Engineer: The site is a mostly helical surface where carboxylates and amides sit among alanines and leucines. How does a nanobody cover the nonpolar parts while giving the polar groups partners to replace water? The target is large ribosomal subunit protein uL29 from Anaeromyxobacter.

Target sequence: MATVKELRELERNELLARAAELKQTLFDLKNKHSTGVLDSTADLAKTKREVARILMVAREKEISAAKAATPQGAPKMKAATPRRTDLEAKE

Starting nanobody: QVQLVESGGGLVRTGGSLRLSCAASGSASGYYTVKWYRQAPGLQREWIATITHNGQIYYASSVEGRFTGSRENEETVYLYLNNLEPEDTAVYYCEVSYGLDGESYWGQGTQVTVSS

Analyst: Every structure and outcome here is computed from a modeled interface, with nothing measured. Numbering runs sequentially along each chain, without an antibody scheme. Each trial modifies the incumbent, the best design so far.

Engineer: Take S97T in the binder's CDR3, where serine hydrogen-bonds to the target's Glu21.

Analyst: It is predicted to be harmless, without improving on the incumbent. Threonine only grazes Glu21, so that hydrogen bond seems dispensable.

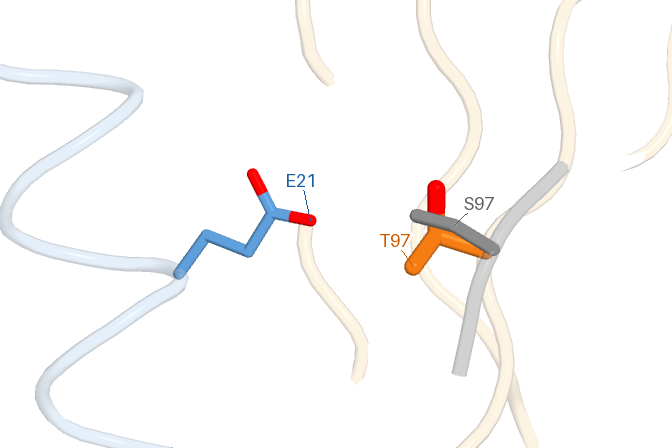
S97T beside target Glu21, with the old binder laid onto the new pose; close-ups show old side chains gray, new ones orange and target residues blue. In every panel, a dashed line is a polar contact in that particular model; some don't hold up in repeat predictions, and the text doesn't count them.

Engineer: In CDR2, Thr50 rests against the target's Ala17. What about T50V?

Analyst: The calculation strongly disfavors it and finds no reliable binding arrangement. Valine keeps threonine's shape while replacing the hydroxyl with a methyl, and the contacts don't explain so large a penalty. We keep threonine.

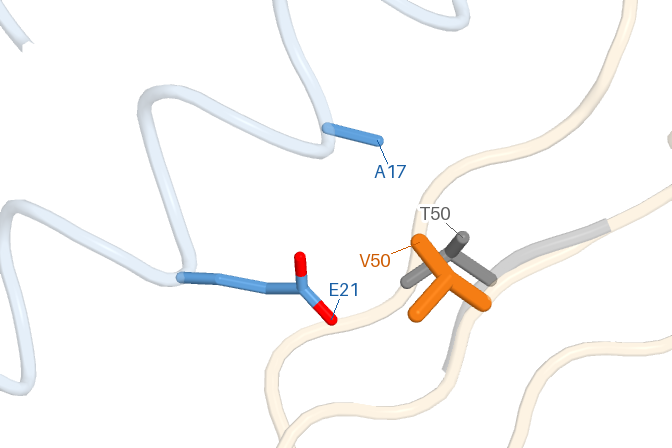
T50V with target Ala17 and Glu21.

Engineer: Q56M replaces a CDR2 glutamine that brushes the target's Ala20 and Gln24.

Analyst: Predicted binding hardly changes, and the incumbent stands. Methionine makes no lasting contact, which suggests a peripheral position.

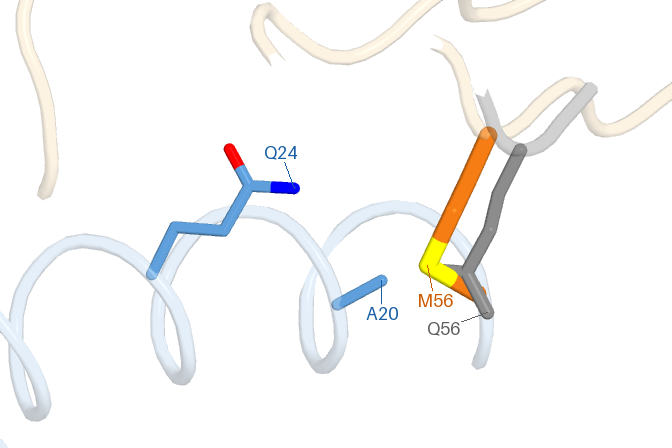
Q56M with target Ala20 and Gln24.

Engineer: Now Y58K, Y59G and S97G together. In CDR2, Tyr58 covers the target's Leu16, Ala17 and Ala20, and Tyr59 makes a backbone hydrogen bond to Asn13. Ser97 bonds to Glu21.

Analyst: These are predicted to weaken binding greatly and are dropped. No dependable complex emerges. Lysine may cover that nonpolar patch poorly, and glycines may loosen the binder's backbone, but the effects can't be separated.

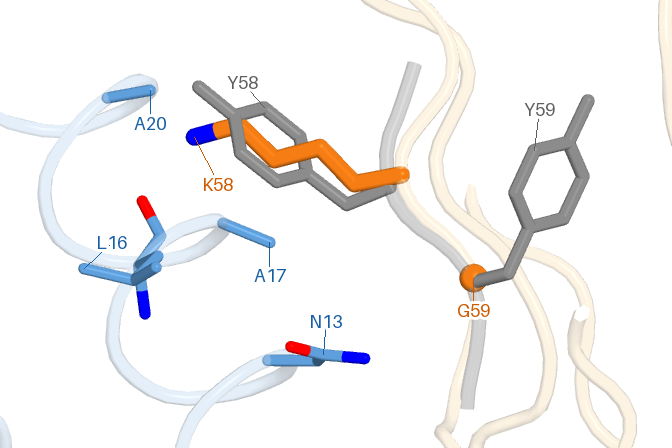
Y58K and Y59G laid onto the earlier design's pose, with target Asn13, Leu16, Ala17 and Ala20.

Engineer: What does Y58R alone do to that tyrosine's coverage of Leu16, Ala17 and Ala20?

Analyst: It is predicted to be harmful, so tyrosine stays. Arginine still meets Leu16 and Ala17 but loses Ala20, although the binder's framework Trp47 gains Ala17. A broad ring probably suits this shallow nonpolar patch better than a flexible, charged chain.

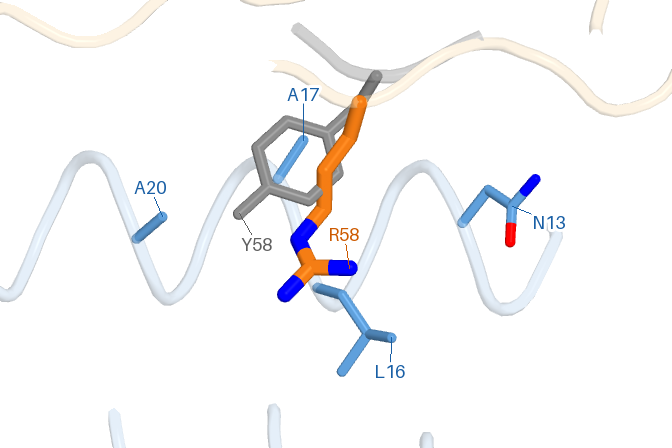
Y58R with target Asn13, Leu16, Ala17 and Ala20.

Engineer: Consider T33I, N54T and S97A. Thr33 in CDR1 lies against the target's Glu21, Ser97 bonds to it, and Asn54 in CDR2 both contacts and hydrogen-bonds to Gln24.

Analyst: The calculation is indifferent, leaving the incumbent in place. Ile33 reaches Glu21 and Gln24, while Thr54 and Ala97 only skim their partners. The binder shifts: its Trp47 trades Glu11 for Ala17, its Glu64 bonds to Asn13, and its Leu100 meets Lys32. Gains may offset losses.

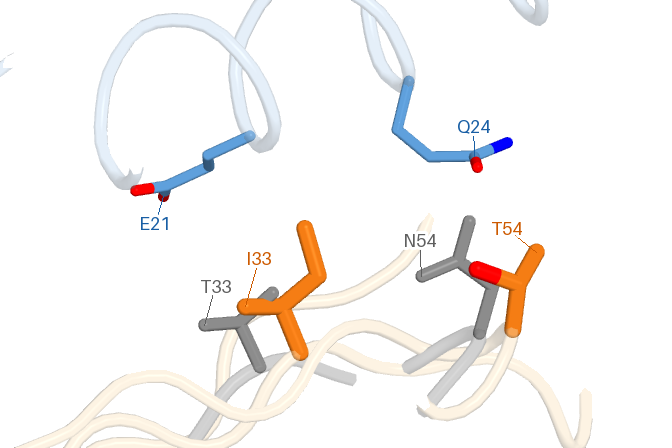
T33I and N54T with target Glu21 and Gln24.

Engineer: And N54T by itself, replacing that partner of the target's Gln24?

Analyst: It is predicted to be harmless, and is not adopted. The shorter threonine scarcely reaches Gln24. An exposed hydrogen bond often adds little, because water can take its place.

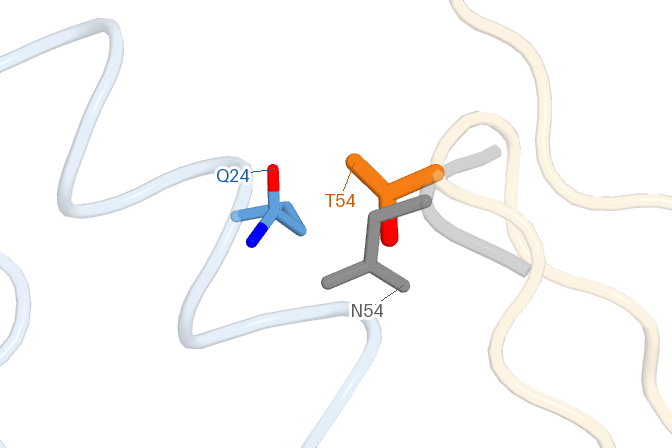
N54T with target Gln24.

Engineer: T33R, N54R and Y58K put positive charges where the binder meets Glu21, Gln24 and the patch around Ala17.

Analyst: The set is heavily disfavored by the calculation and discarded. The model can't place the binder with confidence. Losing the Tyr58 ring is a plausible contributor, though the arginines could also be responsible. Adding positive charge near acidic residues is evidently no guarantee.

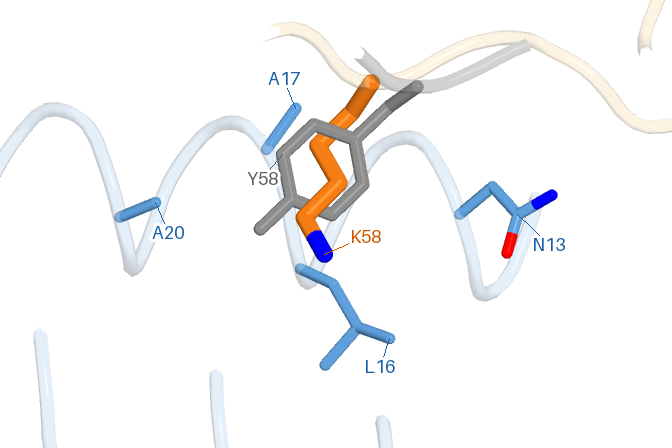
Y58K with target Asn13, Leu16, Ala17 and Ala20.

Engineer: How about T50L, H53Y and L100R? Thr50 contacts the target's Ala17, His53 in CDR2 touches and bonds to Gln24, and Leu100 in CDR3 lies against Thr25 and Asp43.

Analyst: Together they are predicted to be neutral, so the incumbent remains. Leu50 keeps Ala17, Tyr53 contacts Gln24 without the bond, and Arg100 only brushes Thr25, Leu29, Asp43 and Thr47. The binder's Trp47 again swaps Glu11 for Ala17, and its Glu64 bonds to Asn13. With leucine tolerated here, neither a missing hydroxyl nor size readily explains the valine result.

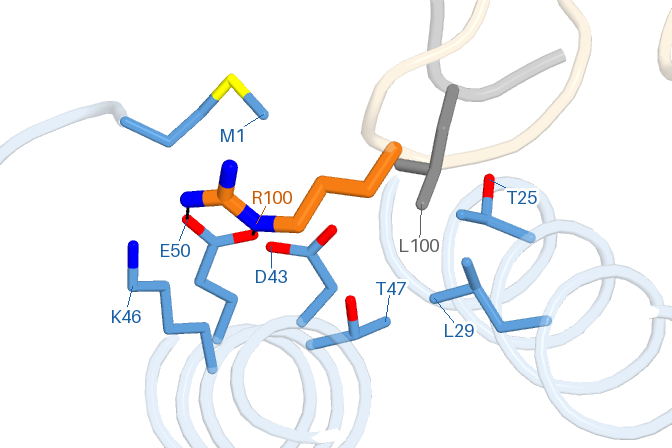
L100R amid target residues including Thr25, Leu29, Asp43 and Thr47.

Engineer: T52A removes a CDR2 hydroxyl that bonds to the target's Gln24.

Analyst: Binding is predicted to stay about level, and threonine is retained. Alanine makes no persistent contact. As the binder shifts, its Asn54 also loses the Gln24 bond, while its Glu64 gains one to Asn13. These polar contacts appear exchangeable.

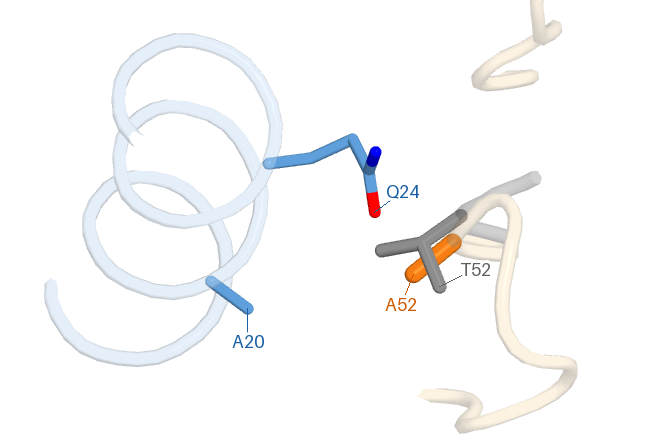
T52A with target Ala20 and Gln24.

Engineer: Then K35R, Y58N and L100Y. Lys35 in CDR1 forms a salt bridge with the target's Glu21, Tyr58 covers the nonpolar patch, and Leu100 meets Thr25 and Asp43.

Analyst: The calculation disfavors the combination, and it is set aside. Arg35 preserves the bridge, but Asn58 retains only Ala17, and Tyr100 just skims Leu22 and Thr25. Reduced coverage at position 58 would fit the earlier trials, though it isn't isolated here.

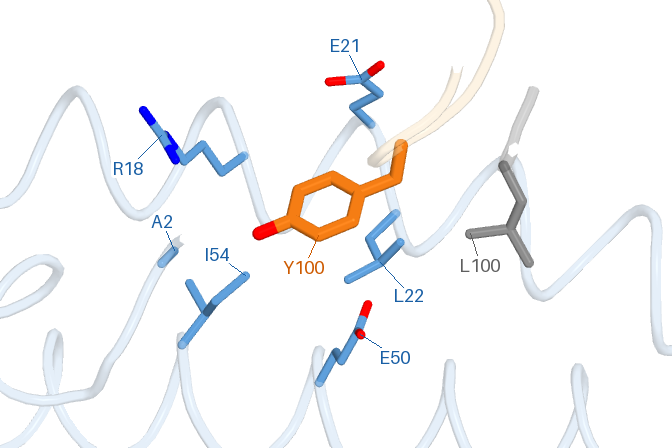
L100Y near target residues including Arg18, Glu21 and Leu22, with the old binder laid onto the new pose.

Engineer: Back at Thr52, which bonds to the target's Gln24, what does T52R do?

Analyst: It is predicted to be harmless but doesn't displace the incumbent. Arginine settles against Ala20 and the binder moves. Its His53 loses packing on Gln24 and its Asn54 loses the bond, while its Leu100 gains Asp28 and Lys32, perhaps in compensation.

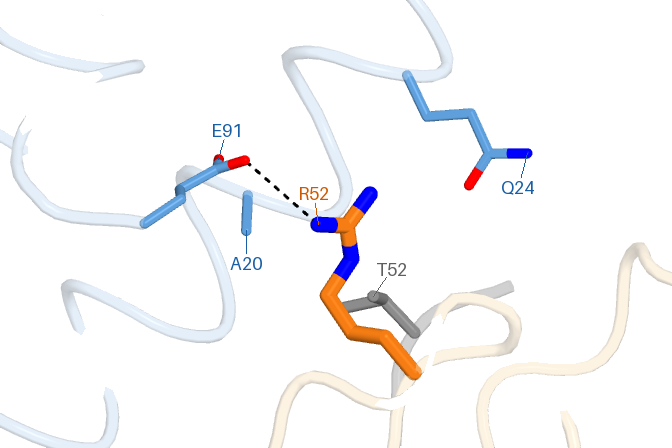
T52R with target Ala20, Gln24 and Glu91.

Engineer: N54L exchanges the amide bonded to the target's Gln24 for a hydrocarbon.

Analyst: The calculation has no real preference, so asparagine stays. Leucine makes only glancing contact. As with threonine, the bond at this position seems optional.

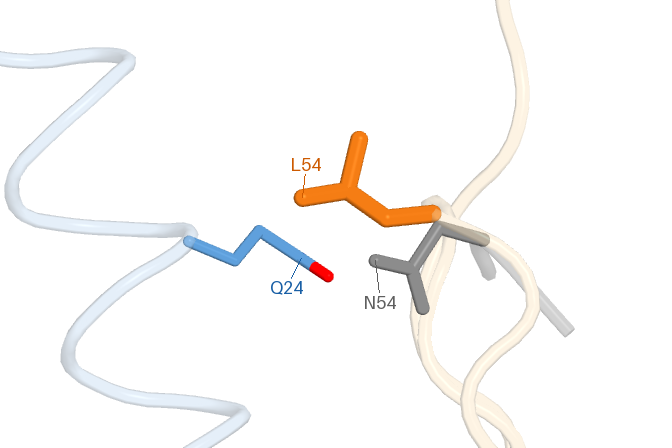
N54L with target Gln24.

Engineer: What of K35E, H53N and Y59H? The old residues make the salt bridge to Glu21, a bond to Gln24 and the backbone bond to Asn13, respectively.

Analyst: They are predicted to be very harmful and are rejected. No trustworthy arrangement is found. Setting the binder's Glu35 opposite the target's Glu21 would turn attraction into repulsion, a likely cause, though the other substitutions may contribute.

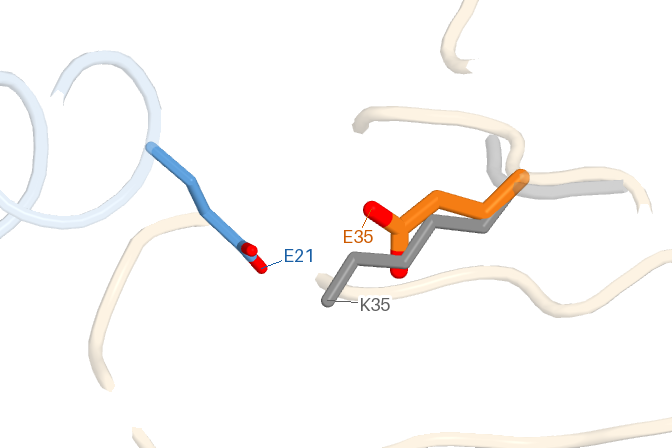
K35E laid onto the earlier design's pose, with target Glu21.

Engineer: G99H adds a side chain in CDR3, where glycine has no sustained contact with the target.

Analyst: This is predicted to strengthen binding and becomes the incumbent. Histidine lies against the target's Gln24 and Thr25 and hydrogen-bonds to Asp28. The binder's Leu100 also gains Asp28, and its Glu64 bonds to Asn13. The ring probably helps by covering unused surface while offering a polar partner.

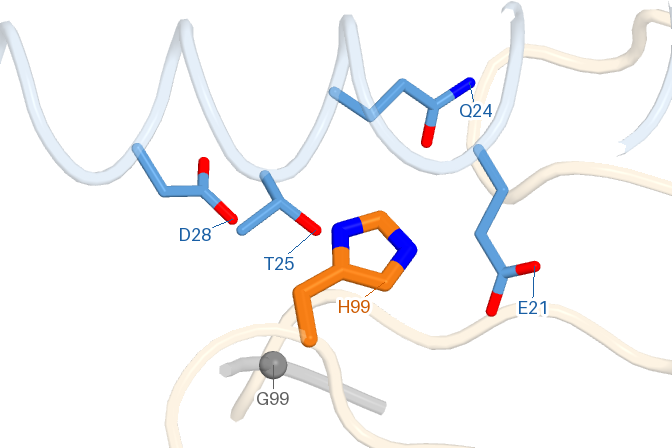
G99H with target Glu21, Gln24, Thr25 and Asp28.

Engineer: On that background, consider T33A, V34M and S97T. Thr33 contacts the target's Glu21, its CDR1 neighbor Val34 has no regular partner, and Ser97 now only grazes Glu21.

Analyst: The trio is predicted to be helpful and is carried forward. Ala33 still contacts Glu21, Met34 stays off the target, and Thr97 remains marginal. However, the binder shifts, and its Tyr32 now lies against Gln24 and Thr25 and bonds to Asp28. His99 loses its Asp28 bond, and Leu100 its contact there. Recruiting Tyr32 may explain the gain, but no single substitution can be credited.

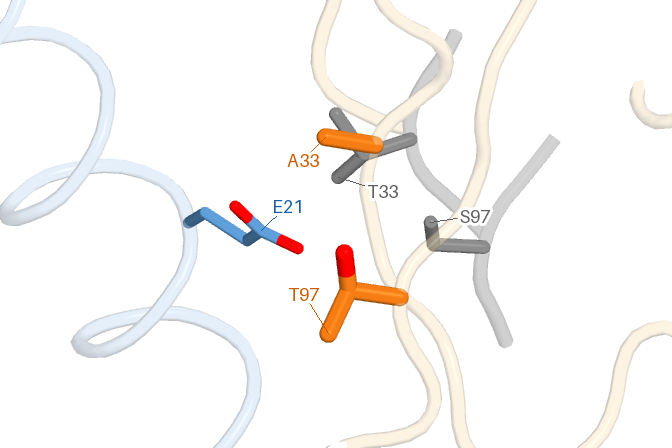
T33A and S97T with target Glu21.

Engineer: Now Y32L, Y59F and L100Y. Tyr32 in CDR1 spans the target's Gln24, Thr25 and Asp28, bonding to Asp28. Tyr59 makes its backbone bond to Asn13, and Leu100 touches Asp43.

Analyst: These are predicted to weaken binding, so the incumbent holds. Leu32 has no stable contact, and Tyr100 only brushes the target's Lys32. Phe59 keeps the backbone bond, which needs no side-chain hydroxyl. The losses at positions 32 and 100 are both suspects.

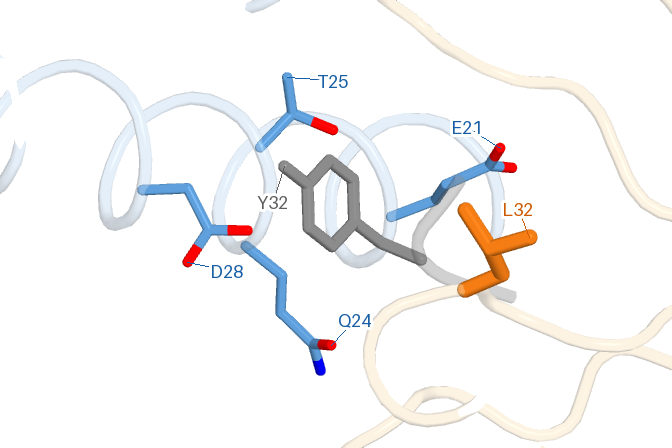
Y32L with target Glu21, Gln24, Thr25 and Asp28.

Engineer: Y32F keeps the ring that covers Gln24 and Thr25 but removes the hydroxyl, beside Asp28.

Analyst: It is disfavored by the calculation and left out. Phenylalanine loses consistent contact altogether. The binder shifts, its Leu100 leaves Asp43, and its Lys35 approaches the target's like-charged Arg18. The Asp28 bond probably anchors the ring, which also fits the leucine result.

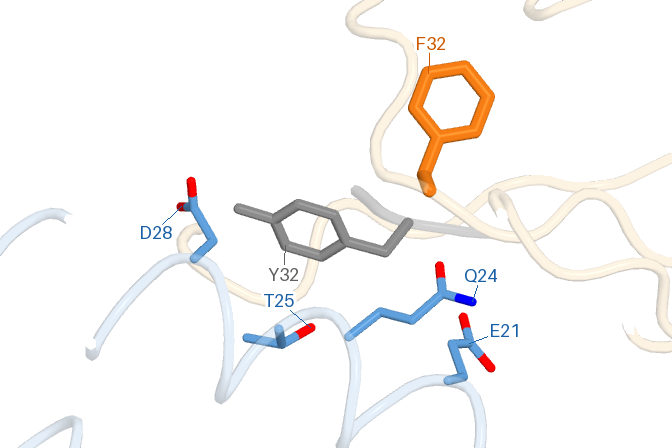
Y32F with target Glu21, Gln24, Thr25 and Asp28.

Engineer: Which design comes out best overall?

Analyst: The one carrying T33A, V34M, S97T and G99H. It is predicted to bind far better than the starting nanobody, with a confidently modeled interface.

Final sequence: QVQLVESGGGLVRTGGSLRLSCAASGSASGYYAMKWYRQAPGLQREWIATITHNGQIYYASSVEGRFTGSRENEETVYLYLNNLEPEDTAVYYCEVTYHLDGESYWGQGTQVTVSS

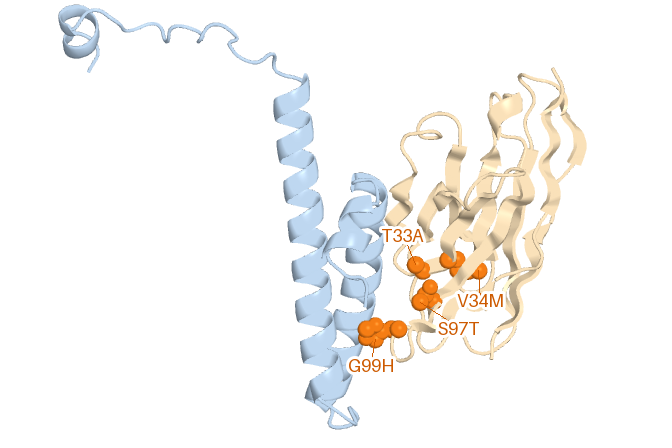
The whole final complex, with the target pale blue, the binder pale orange and side chains that differ from the start as orange spheres.

Engineer: So what does this target want from a binder?

Analyst: The predictions favor tyrosine at two places along the helix: the binder's Tyr58 over Leu16, Ala17 and Ala20, and its Tyr32 over Gln24 and Thr25, with a hydroxyl for Asp28. Between them, a positive side chain at position 35 pairs with Glu21. Histidine is favored over glycine at 99, and in the final model it contacts Thr25 and bonds to Thr47, while Leu100 meets Asp43. At the other end, the binder's Trp47 covers Glu11, Asn13, Glu14 and Ala17, its Ser61 bonds to Glu11, and the backbone at 59 bonds to Asn13.

Positions 52, 54 and 56 tolerate the replacements tried, so their contacts around Gln24 appear negotiable. The predictions argue against valine at 50, charged or small polar replacements at 58, and losing the hydroxyl at 32. Less certainly, since it comes from a combined trial, they also disfavor an acid facing Glu21.